Computed variants of a 76-residue minibinder against the phosphatase SixA

The target is the phosphohistidine phosphatase SixA from Motiliproteus, an enzyme of a family that removes phosphate groups from histidine side chains. The chain used here may be a single domain of the full protein.

Target sequence: MSLQLLLMRHGEAAFSSPDEMRELTQRGREHTLQVSRECLDSLAGIDRVYVSPYLRAKQTLQLIGSLAELPAAETYAGLTPDSDIDALIEWLQPQQGKVLLVAHNPLLSRLLSQLLGDSGHYGFDTSTMAQLTMPLAASGCAELDWIKYPR

Starting binder sequence: SVDFEELSADELKKLSNALVDRLAKEDPKMTAANAEYYRSVLAFNLTQEQALKVLYDIIEDYGAYDAAVEEYERLQ

Predicted starting complex, target first:
Amino acid sequence: MSLQLLLMRHGEAAFSSPDEMRELTQRGREHTLQVSRECLDSLAGIDRVYVSPYLRAKQTLQLIGSLAELPAAETYAGLTPDSDIDALIEWLQPQQGKVLLVAHNPLLSRLLSQLLGDSGHYGFDTSTMAQLTMPLAASGCAELDWIKYPR
Amino acid sequence: SVDFEELSADELKKLSNALVDRLAKEDPKMTAANAEYYRSVLAFNLTQEQALKVLYDIIEDYGAYDAAVEEYERLQ
């Protein structure tokens, strides 16, 4: 059983305080809906959903869930902006099936690069979704299936 | 207000590195590992568009618009 990993960076958020309570802008909501609509086929059959505890990530997930049928999400502290990438990869190792993570940069860009084994820069704009397929969550074991930017 | 889009690639890289250095001192979410990541990205030969995206990446996820403006003004 392989892992299909969908990575979603939260939408654009307003600059307010405190940081963990920053809310999506109208543009962030519109971009999230646009990307989600273009990815509906890939959002089918999600087995697990994990989301950062930050409000902007939760709001992003709410918008995805307004268009796709998703299982109940679990909040995971390992998806915060300051989370350790090696711990995240270790946590992913037992995951199987199709998994959606909603989180932040630079965490997502670092995760993508490490799983692909590519030293190149992979930019995640806000509201960007990517899918990886891998036999196991380890450095250099993944292939990038697609990446979808907002327009 | 500051129009970051008018800055050259080199100016954007200098600003972004200054912003990373400041956040590493002031914001616990700019961990040593995250700062190293951004510094390594900024060491590439980036186009102006790529450098601008890095700056806005940092501004967005660290809520650092005001800090970026202050760093820009300091570098003038």
């Amino acid at each position: 059983m392989s892992l299909q990993l969908l990575l979603m960076r939260h939408g654009e958020a307003a600059f307010s305080s405190p940081d963990e309570m920053r809310e999506l802008t109208q543009r962030g909501r519109e971009h999230t809906l646009q990307v989600s609509r273009e990815c509906l086929d890939s959002l089918a059959g999600i087995d697990r959903v994990y989301v950062s505890p930050y409000l902007r990530a939760k709001q992003t997930l709410q918008l995805i869930g307004s268009l796709a049928e998703l299982p109940a999400a679990e909040t995971y502290a390992g998806l915060t902006p300051d989370s350790d990438i090696d711990a995240l990869i270790e946590w992913l190792q037992p995951q199987q099936g199709k998994v959606l993570l909603v989180a932040h940069n630079p965490l997502l860009s670092r995760l993508l690069s490490q799983l692909l084994g590519d030293s190149g820069h992979y930019g995640f704009d806000t509201s960007t979704m990517a899918q990886l397929t891998m036999p196991l969550a380890a450095s250099g074991c993944a292939e990038l299936d697609w990446i979808k930017y907002p327009r | 207000s500051v129009d970051f889009e008018e800055l050259s690639a080199d100016e954007l890289k200098k600003l972004s590195n200054a912003l990373v250095d400041r956040l590493a001192k002031e914001d616990p979410k700019m961990t040593a590992a995250n700062a190293e990541y951004y510094r390594s990205v900024l060491a590439f030969n980036l186009t102006q568009e790529q450098a601008l995206k890095v700056l806005y990446d940092i501004i967005e996820d660290y809520g650092a618009y005001d800090a970026a403006v202050e760093e820009y003004e300091r570098l003038q």

Every structure here is a computer model, and every binding effect is a prediction scored from those modelled interfaces; nothing is measured.

In its modelled pose, the starting design meets the target mostly through helices 2 and 3. On helix 3, the binder's Asp57 and Asp61 both form salt bridges with the target's Arg9, and Glu60 pairs with the target's Arg22. On helix 2, the binder's Asn34, Tyr37, Tyr38 and Val41 cover a surface made by the target's Pro81, Pro106, Arg110 and His121. A loop before helix 2 brings the binder's Lys29 to the target's Asp19, beside Tyr54, Pro81 and Asp82. The binder's Ile59 and Tyr65 lie against the target's Phe15. This is the first working design, and each variant below is compared with the working design of its moment.

The first variant carries E60H, on helix 3. It scores far below the working design, which stays unchanged. Glu60 forms a salt bridge with the target's Arg22, hydrogen-bonds to the backbone of Ala13 and touches His10, Glu12 and Thr126. His60 keeps the contacts with Glu12 and Thr126, and its backbone still hydrogen-bonds to Arg22, but the salt bridge and the Ala13 bond are gone. Losing the negative charge facing Arg22 may be part of the cost.

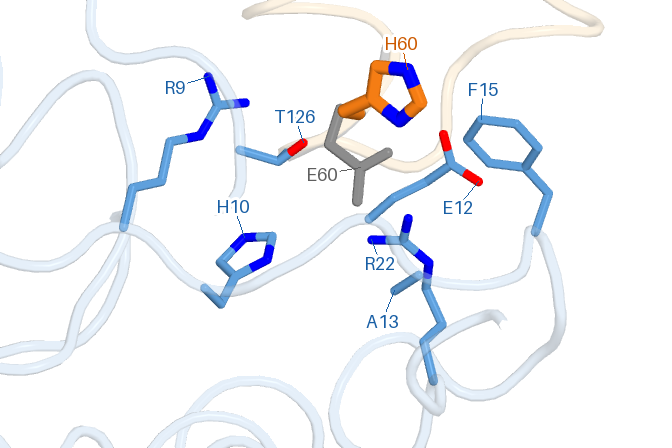
Close-up of E60H, with the old side chain in gray, the new one in orange and target residues including Arg9, Glu12, Arg22 and Thr126 in blue. In every panel, a dashed line is a polar contact in that particular model; the description keeps to bonds found in a majority of the models.

The next variant carries A64V, on helix 4. Its predicted affinity is about level with that of the working design, and the mutation is not carried forward. Ala64 sits at the rim of the interface, only just reaching the target's Phe15, and Val64 does the same. The small gain in bulk probably changes little because so little of the target is nearby.

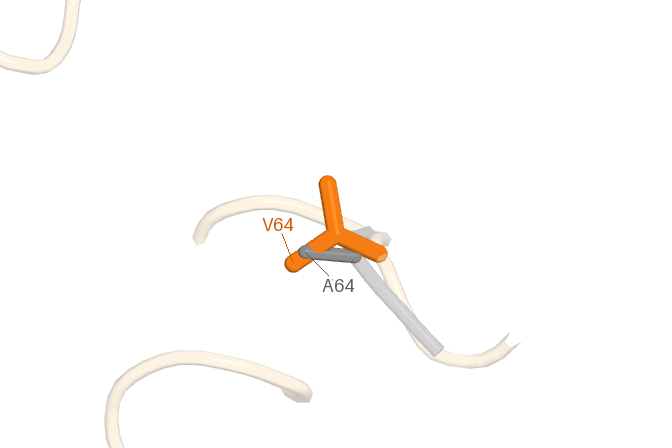
Close-up of A64V, where no target residue is close enough to be drawn.

Next comes Y37A, on helix 2. This variant is predicted to bind much more weakly, so Tyr37 stays. The tyrosine ring lies against the target's Pro106 and Arg110, and the residue hydrogen-bonds to His121. With Ala37 the model no longer places the binder reliably, so there are no new contacts to read. The likely reason is the loss of a large aromatic side chain that alanine cannot replace.

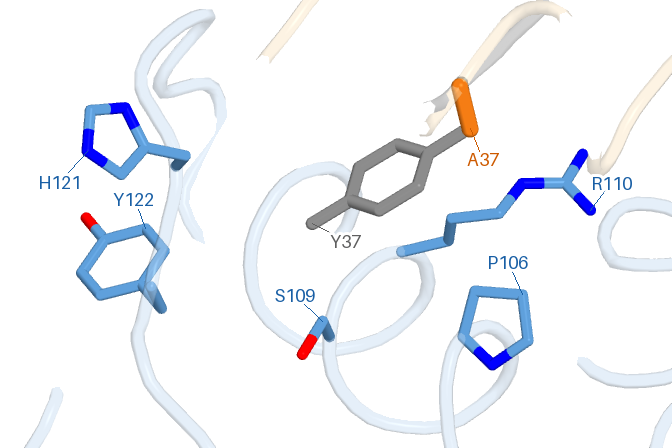
Close-up of Y37A, with the target's Pro106, Ser109, Arg110, His121 and Tyr122.

Two mutations come together in the following variant: A32P on helix 2 and F44R in the loop after it. The pair scores above the working design, and both are carried forward. Position 32 has no lasting contact with the target before or after. Phe44 only grazes the target's Ser119, whereas Arg44 hydrogen-bonds to the backbone of that residue. Tyr37 loses its hydrogen bond to His121 in this model. The new polar contact may help, but the two mutations are not tested apart, so neither can take the credit.

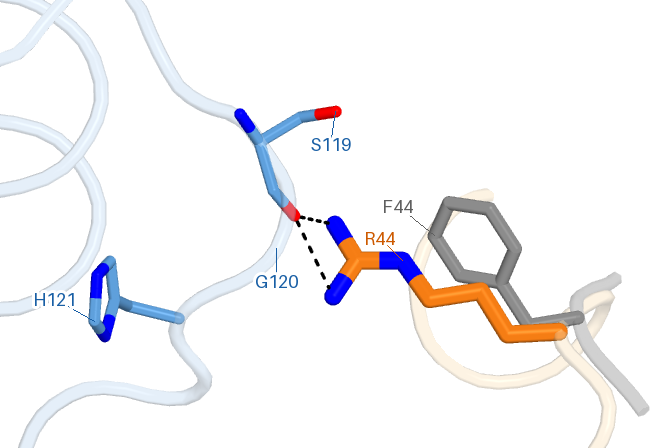
Close-up of F44R, with the target's Ser119, Gly120 and His121.

A43S, also on helix 2, is tried on this new working design. Predicted affinity is essentially unchanged, and Ala43 is kept. Neither side chain has a steady contact with the target, which fits the flat result. The hydrogen bond between the binder's Tyr37 and the target's His121 reappears here without any visible benefit.

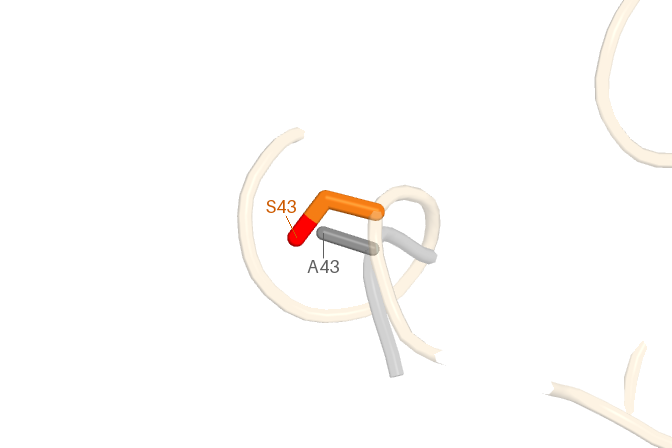
Close-up of A43S, where no target residue is close enough to be drawn.

Position 64 is revisited with A64W. This variant scores below the working design, and Ala64 stays. Trp64 loses even the slight contact that Ala64 has with the target's Phe15, while Arg44 gains a contact with Gly120. These changes are too small to explain the drop; a side chain this bulky may simply fit poorly at the rim.

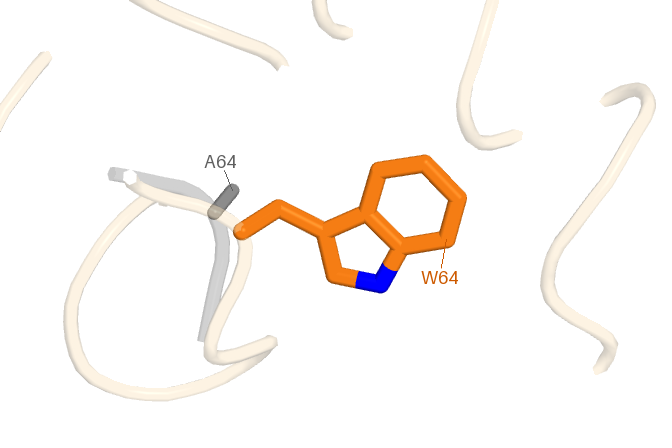
Close-up of A64W, where no target residue is close enough to be drawn.

Position 60 returns with E60A. The mutation is predicted to diminish binding strongly, and Glu60 remains. Only the hydrogen bond from the residue's backbone to the target's Arg22 survives. The salt bridge to Arg22, the bond to the backbone of Ala13 and the contacts with His10, Glu12 and Thr126 all disappear. Alanine has neither the charge nor the length to make them, which probably accounts for much of the loss.

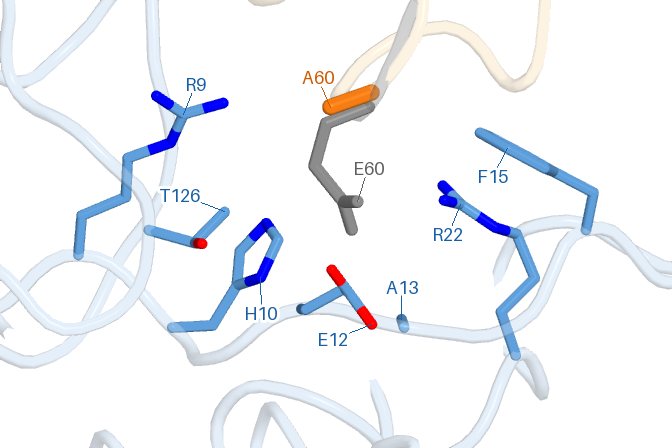
Close-up of E60A, with target residues including His10, Glu12, Ala13, Arg22 and Thr126.

E60D keeps the acid at this position but shortens it. The variant scores below the working design, though the fall is not as large as with alanine, and Glu60 stays. Asp60 still touches the target's Thr126, and its backbone still bonds to Arg22, but the side chain's salt bridge to Arg22 and its bond to Ala13 are lost. Asp61 picks up a contact with His104 and a backbone hydrogen bond to Arg22. The shorter side chain probably cannot reach everything that Glu60 reaches.

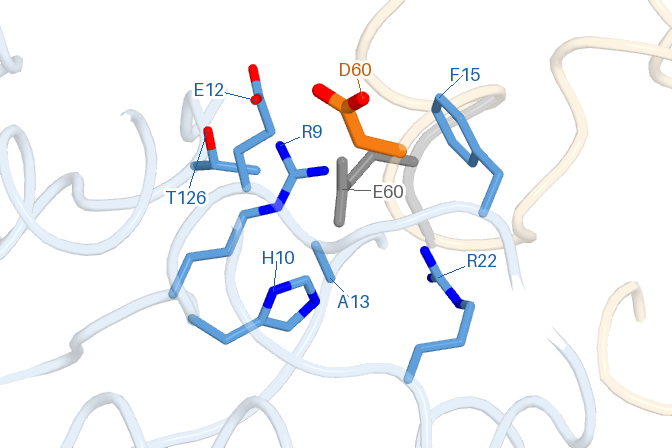
Close-up of E60D, with target residues including His10, Glu12, Ala13, Arg22 and Thr126.

The next variant combines Y56E and E60R, both on helix 3. It is predicted to bind far more weakly, and neither mutation is kept. The model gives no dependable placement for this pair, so the new contacts cannot be read. Position 56 has no steady contact with the target beforehand. Arg60 would put a positive charge where Glu60 faces the target's Arg22, and that repulsion is a plausible cause, but the share due to Y56E is unknown.

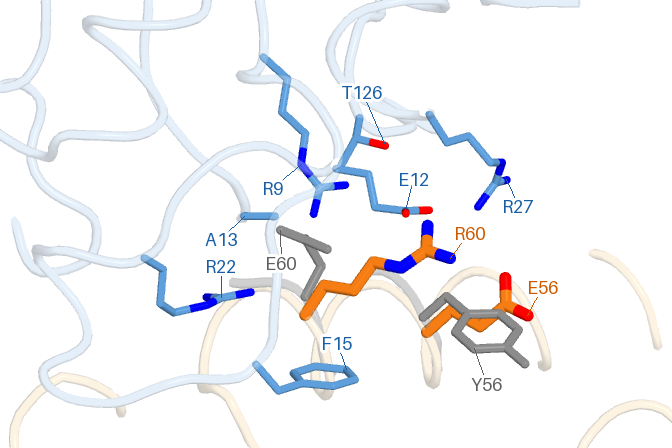
Close-up of E60R and Y56E, with target residues including Arg9, Glu12, Arg22, Arg27 and Thr126.

K53R and E60D are then made together, again on helix 3. Predicted affinity is much lower, and the working design stands. Arg53 preserves the salt bridge that Lys53 makes with the target's Asp125. Asp60 shows the same losses as it does alone, including the salt bridge to Arg22. E60D alone costs less than this pair, yet the contacts at position 53 offer no reason for the extra drop.

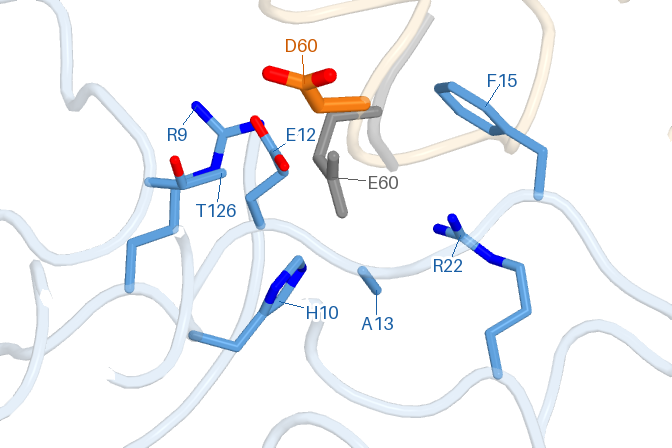
Close-up of E60D from the paired variant, with target residues including His10, Glu12, Ala13, Arg22 and Thr126.

D61E lengthens the neighboring acid on helix 3. This variant scores above the working design and replaces it. Asp61 already forms a salt bridge with the target's Arg9 and hydrogen-bonds to His10 and to the backbone of Asn105. Glu61 keeps all of these and adds a salt bridge to Arg56 and a hydrogen bond to His104. The extra length probably lets one acid serve both arginines.

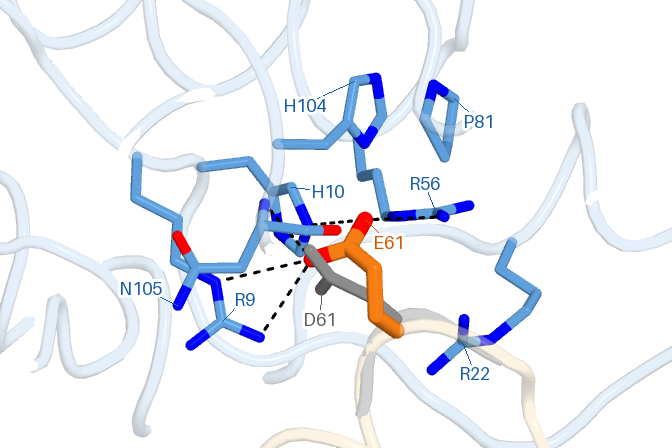
Close-up of D61E, with target residues including Arg9, His10, Arg56, His104 and Asn105.

E61N tests the same position with a neutral side chain. It is predicted to bind much more weakly, and Glu61 is retained. Asn61 hydrogen-bonds to the target's Arg9 and to the backbone of Asn105, but both salt bridges and the contacts with His10 and His104 are gone. Nearby, Lys29 no longer touches Pro81 and Thr31 no longer touches Asp82. The missing negative charge is the simplest explanation beside two arginines.

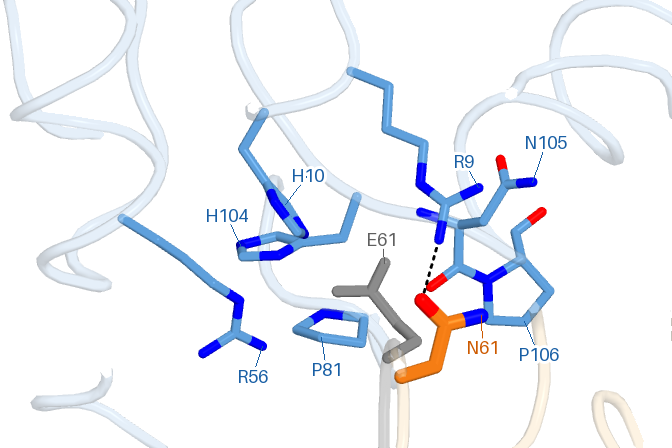
Close-up of E61N, with target residues including Arg9, His10, Arg56, His104 and Asn105.

On helix 2, N34T is next. The variant scores below the working design, so Asn34 stays. Asn34 hydrogen-bonds to the backbone of the target's Pro81 and to Arg110, and it rests against Pro106. Thr34 has none of these, touching Asp82 instead, and contacts made by Lys29 and Val41 are lost as well. Threonine lacks the amide group of asparagine, which may be why the two hydrogen bonds are not replaced.

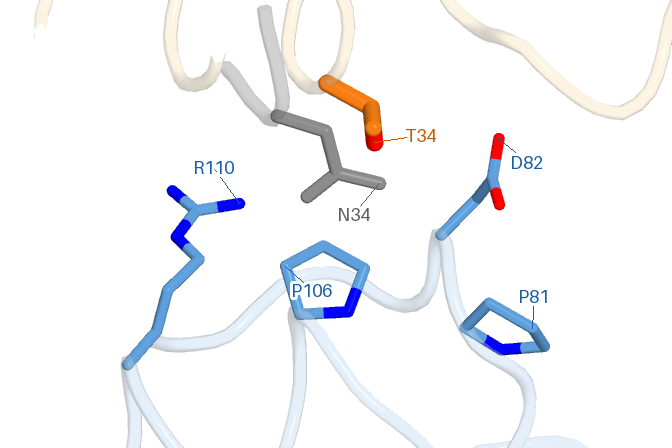
Close-up of N34T, with the target's Pro81, Asp82, Pro106 and Arg110.

E60H is now made again, this time beside Glu61 rather than Asp61. Here it is predicted to boost binding, and it is carried forward. The salt bridge to the target's Arg22 and the bond to Ala13 are lost, just as before. His60 lies against Glu12 and Phe15, and its backbone still bonds to Arg22. The backbones of Asp57 and Glu61 add hydrogen bonds to Arg9 and Arg22. The outcome therefore depends on the rest of the design, perhaps because Glu61 supplies a stronger acidic anchor nearby, though the contacts do not prove it.

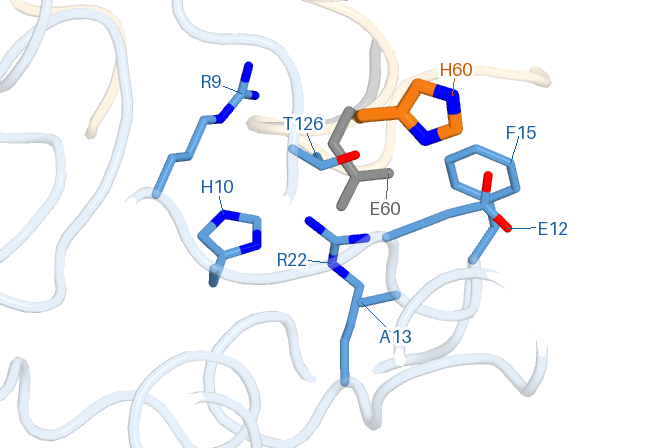
Close-up of E60H, with target residues including Arg9, Glu12, Phe15, Arg22 and Thr126.

N34Q keeps the amide at position 34 but lengthens the side chain. Predicted affinity falls a long way, and Asn34 stays. Gln34 still hydrogen-bonds to the backbone of the target's Pro81 and touches Pro106, but it loses the bond to Arg110. Contacts from Lys29 to Asp82 and from Arg44 to His121 also vanish. The added length may fit this spot poorly, since the chemical group itself is unchanged.

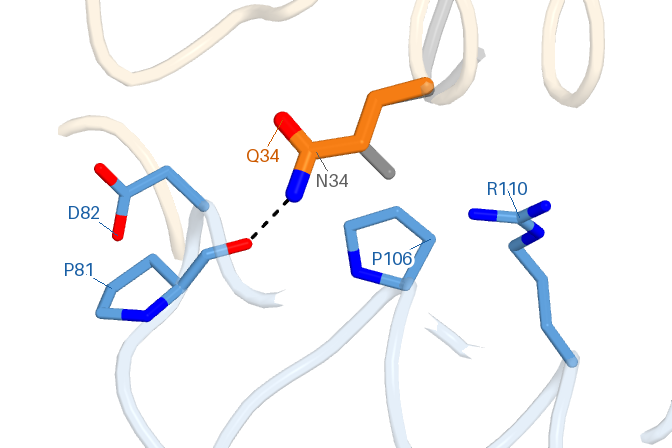
Close-up of N34Q, with the target's Pro81, Asp82, Pro106 and Arg110.

V41L on helix 2 and E61G on helix 3 are made together. The variant scores far below the working design, and both are dropped. The binder's placement becomes unreliable, so no new contacts can be trusted. Glycine has no side chain to replace Glu61 opposite the target's Arg9 and Arg56, which is consistent with the loss seen for E61N. What Leu41 does in place of Val41, which lies against His121, remains untested on its own.

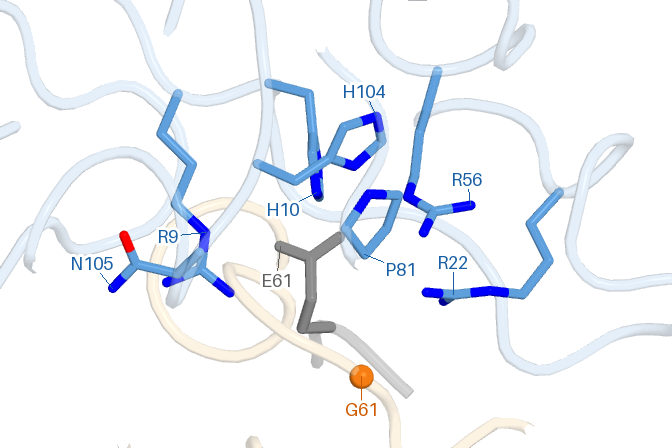
Close-up of E61G, with the variant laid onto the earlier design's pose and target residues including Arg9, Arg56, His104 and Asn105.

Another pair follows: R44Y in the loop and D57W on helix 3. It is predicted to bind far more weakly, and the working design is unchanged. The binder settles in a different pose, with Tyr44 near the target's Pro18 and Glu20, and Trp57 against Leu55 and Lys58. The salt bridge from Asp57 to Arg9 and the bond from Arg44 to the backbone of Ser119 are both gone. Swapping an acid for a neutral aromatic beside Arg9 is a likely contributor, but the pair cannot be separated.

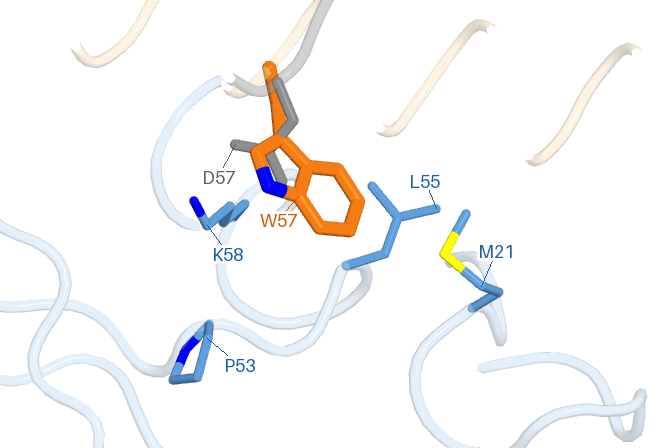
Close-up of D57W, with the old binder laid onto the new pose and the target's Met21, Pro53, Leu55 and Lys58.

K29D reverses the charge in the loop before helix 2. The variant scores about the same as the working design, and Lys29 is kept. Lys29 forms a salt bridge with the target's Asp19 and lies near Tyr54, Pro81 and Asp82. Asp29 puts a negative charge close to Asp19 and Asp82, yet it hydrogen-bonds to Tyr54 and still touches Pro81. Charge alone would suggest a penalty; the new hydrogen bond may offset it.

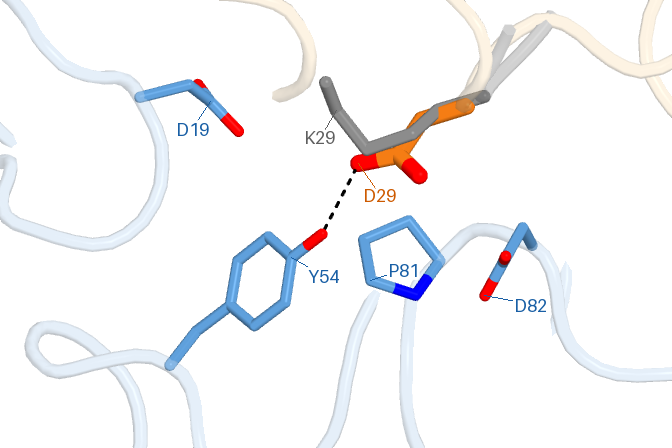
Close-up of K29D, with the target's Asp19, Tyr54, Pro81 and Asp82.

The best design overall is therefore the starting binder with A32P, F44R, D61E and E60H. It is predicted to bind far more tightly than the starting design.

Final binder sequence: SVDFEELSADELKKLSNALVDRLAKEDPKMTPANAEYYRSVLARNLTQEQALKVLYDIIHEYGAYDAAVEEYERLQ

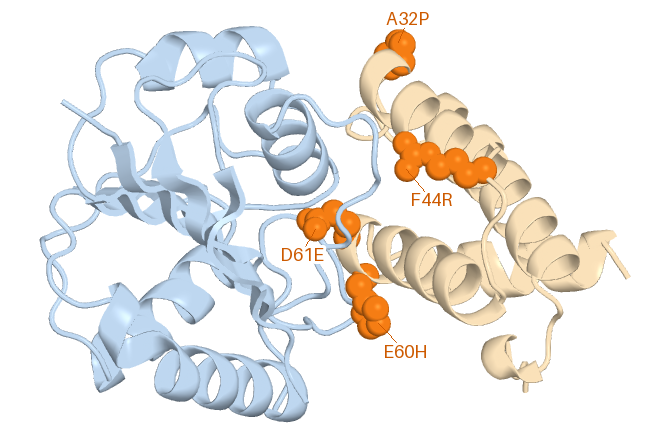
The whole final complex, with the target in pale blue, the binder in pale orange and the side chains that differ from the start as orange spheres.

What this target wants, as far as the predictions go, is first of all acid on helix 3. Position 61 faces the target's Arg9 and Arg56, and the predictions favor glutamate there over aspartate and strongly disfavor asparagine; glycine also fails, though only alongside V41L. Asp57 belongs to the same charged cluster, and its one replacement, tryptophan, falls far behind in a pair. Position 60 depends on its neighbor: beside Asp61, glutamate is favored over histidine, alanine and aspartate, while beside Glu61, histidine is favored over glutamate.

On helix 2, position 34 calls for asparagine, whose size and amide suit the target's Pro81 and Arg110 better than threonine or glutamine. Position 37 needs far more than alanine, and its tyrosine fits well against Pro106, Arg110 and His121. Arginine at position 44 is a reasonable choice near Ser119, but its benefit is only seen together with A32P. Positions 29 and 43 tolerate the single changes tried, and position 64 accepts valine but not tryptophan. The main things to avoid are removing the acid at 61, altering Asn34, stripping the ring from Tyr37 and adding great bulk at 64.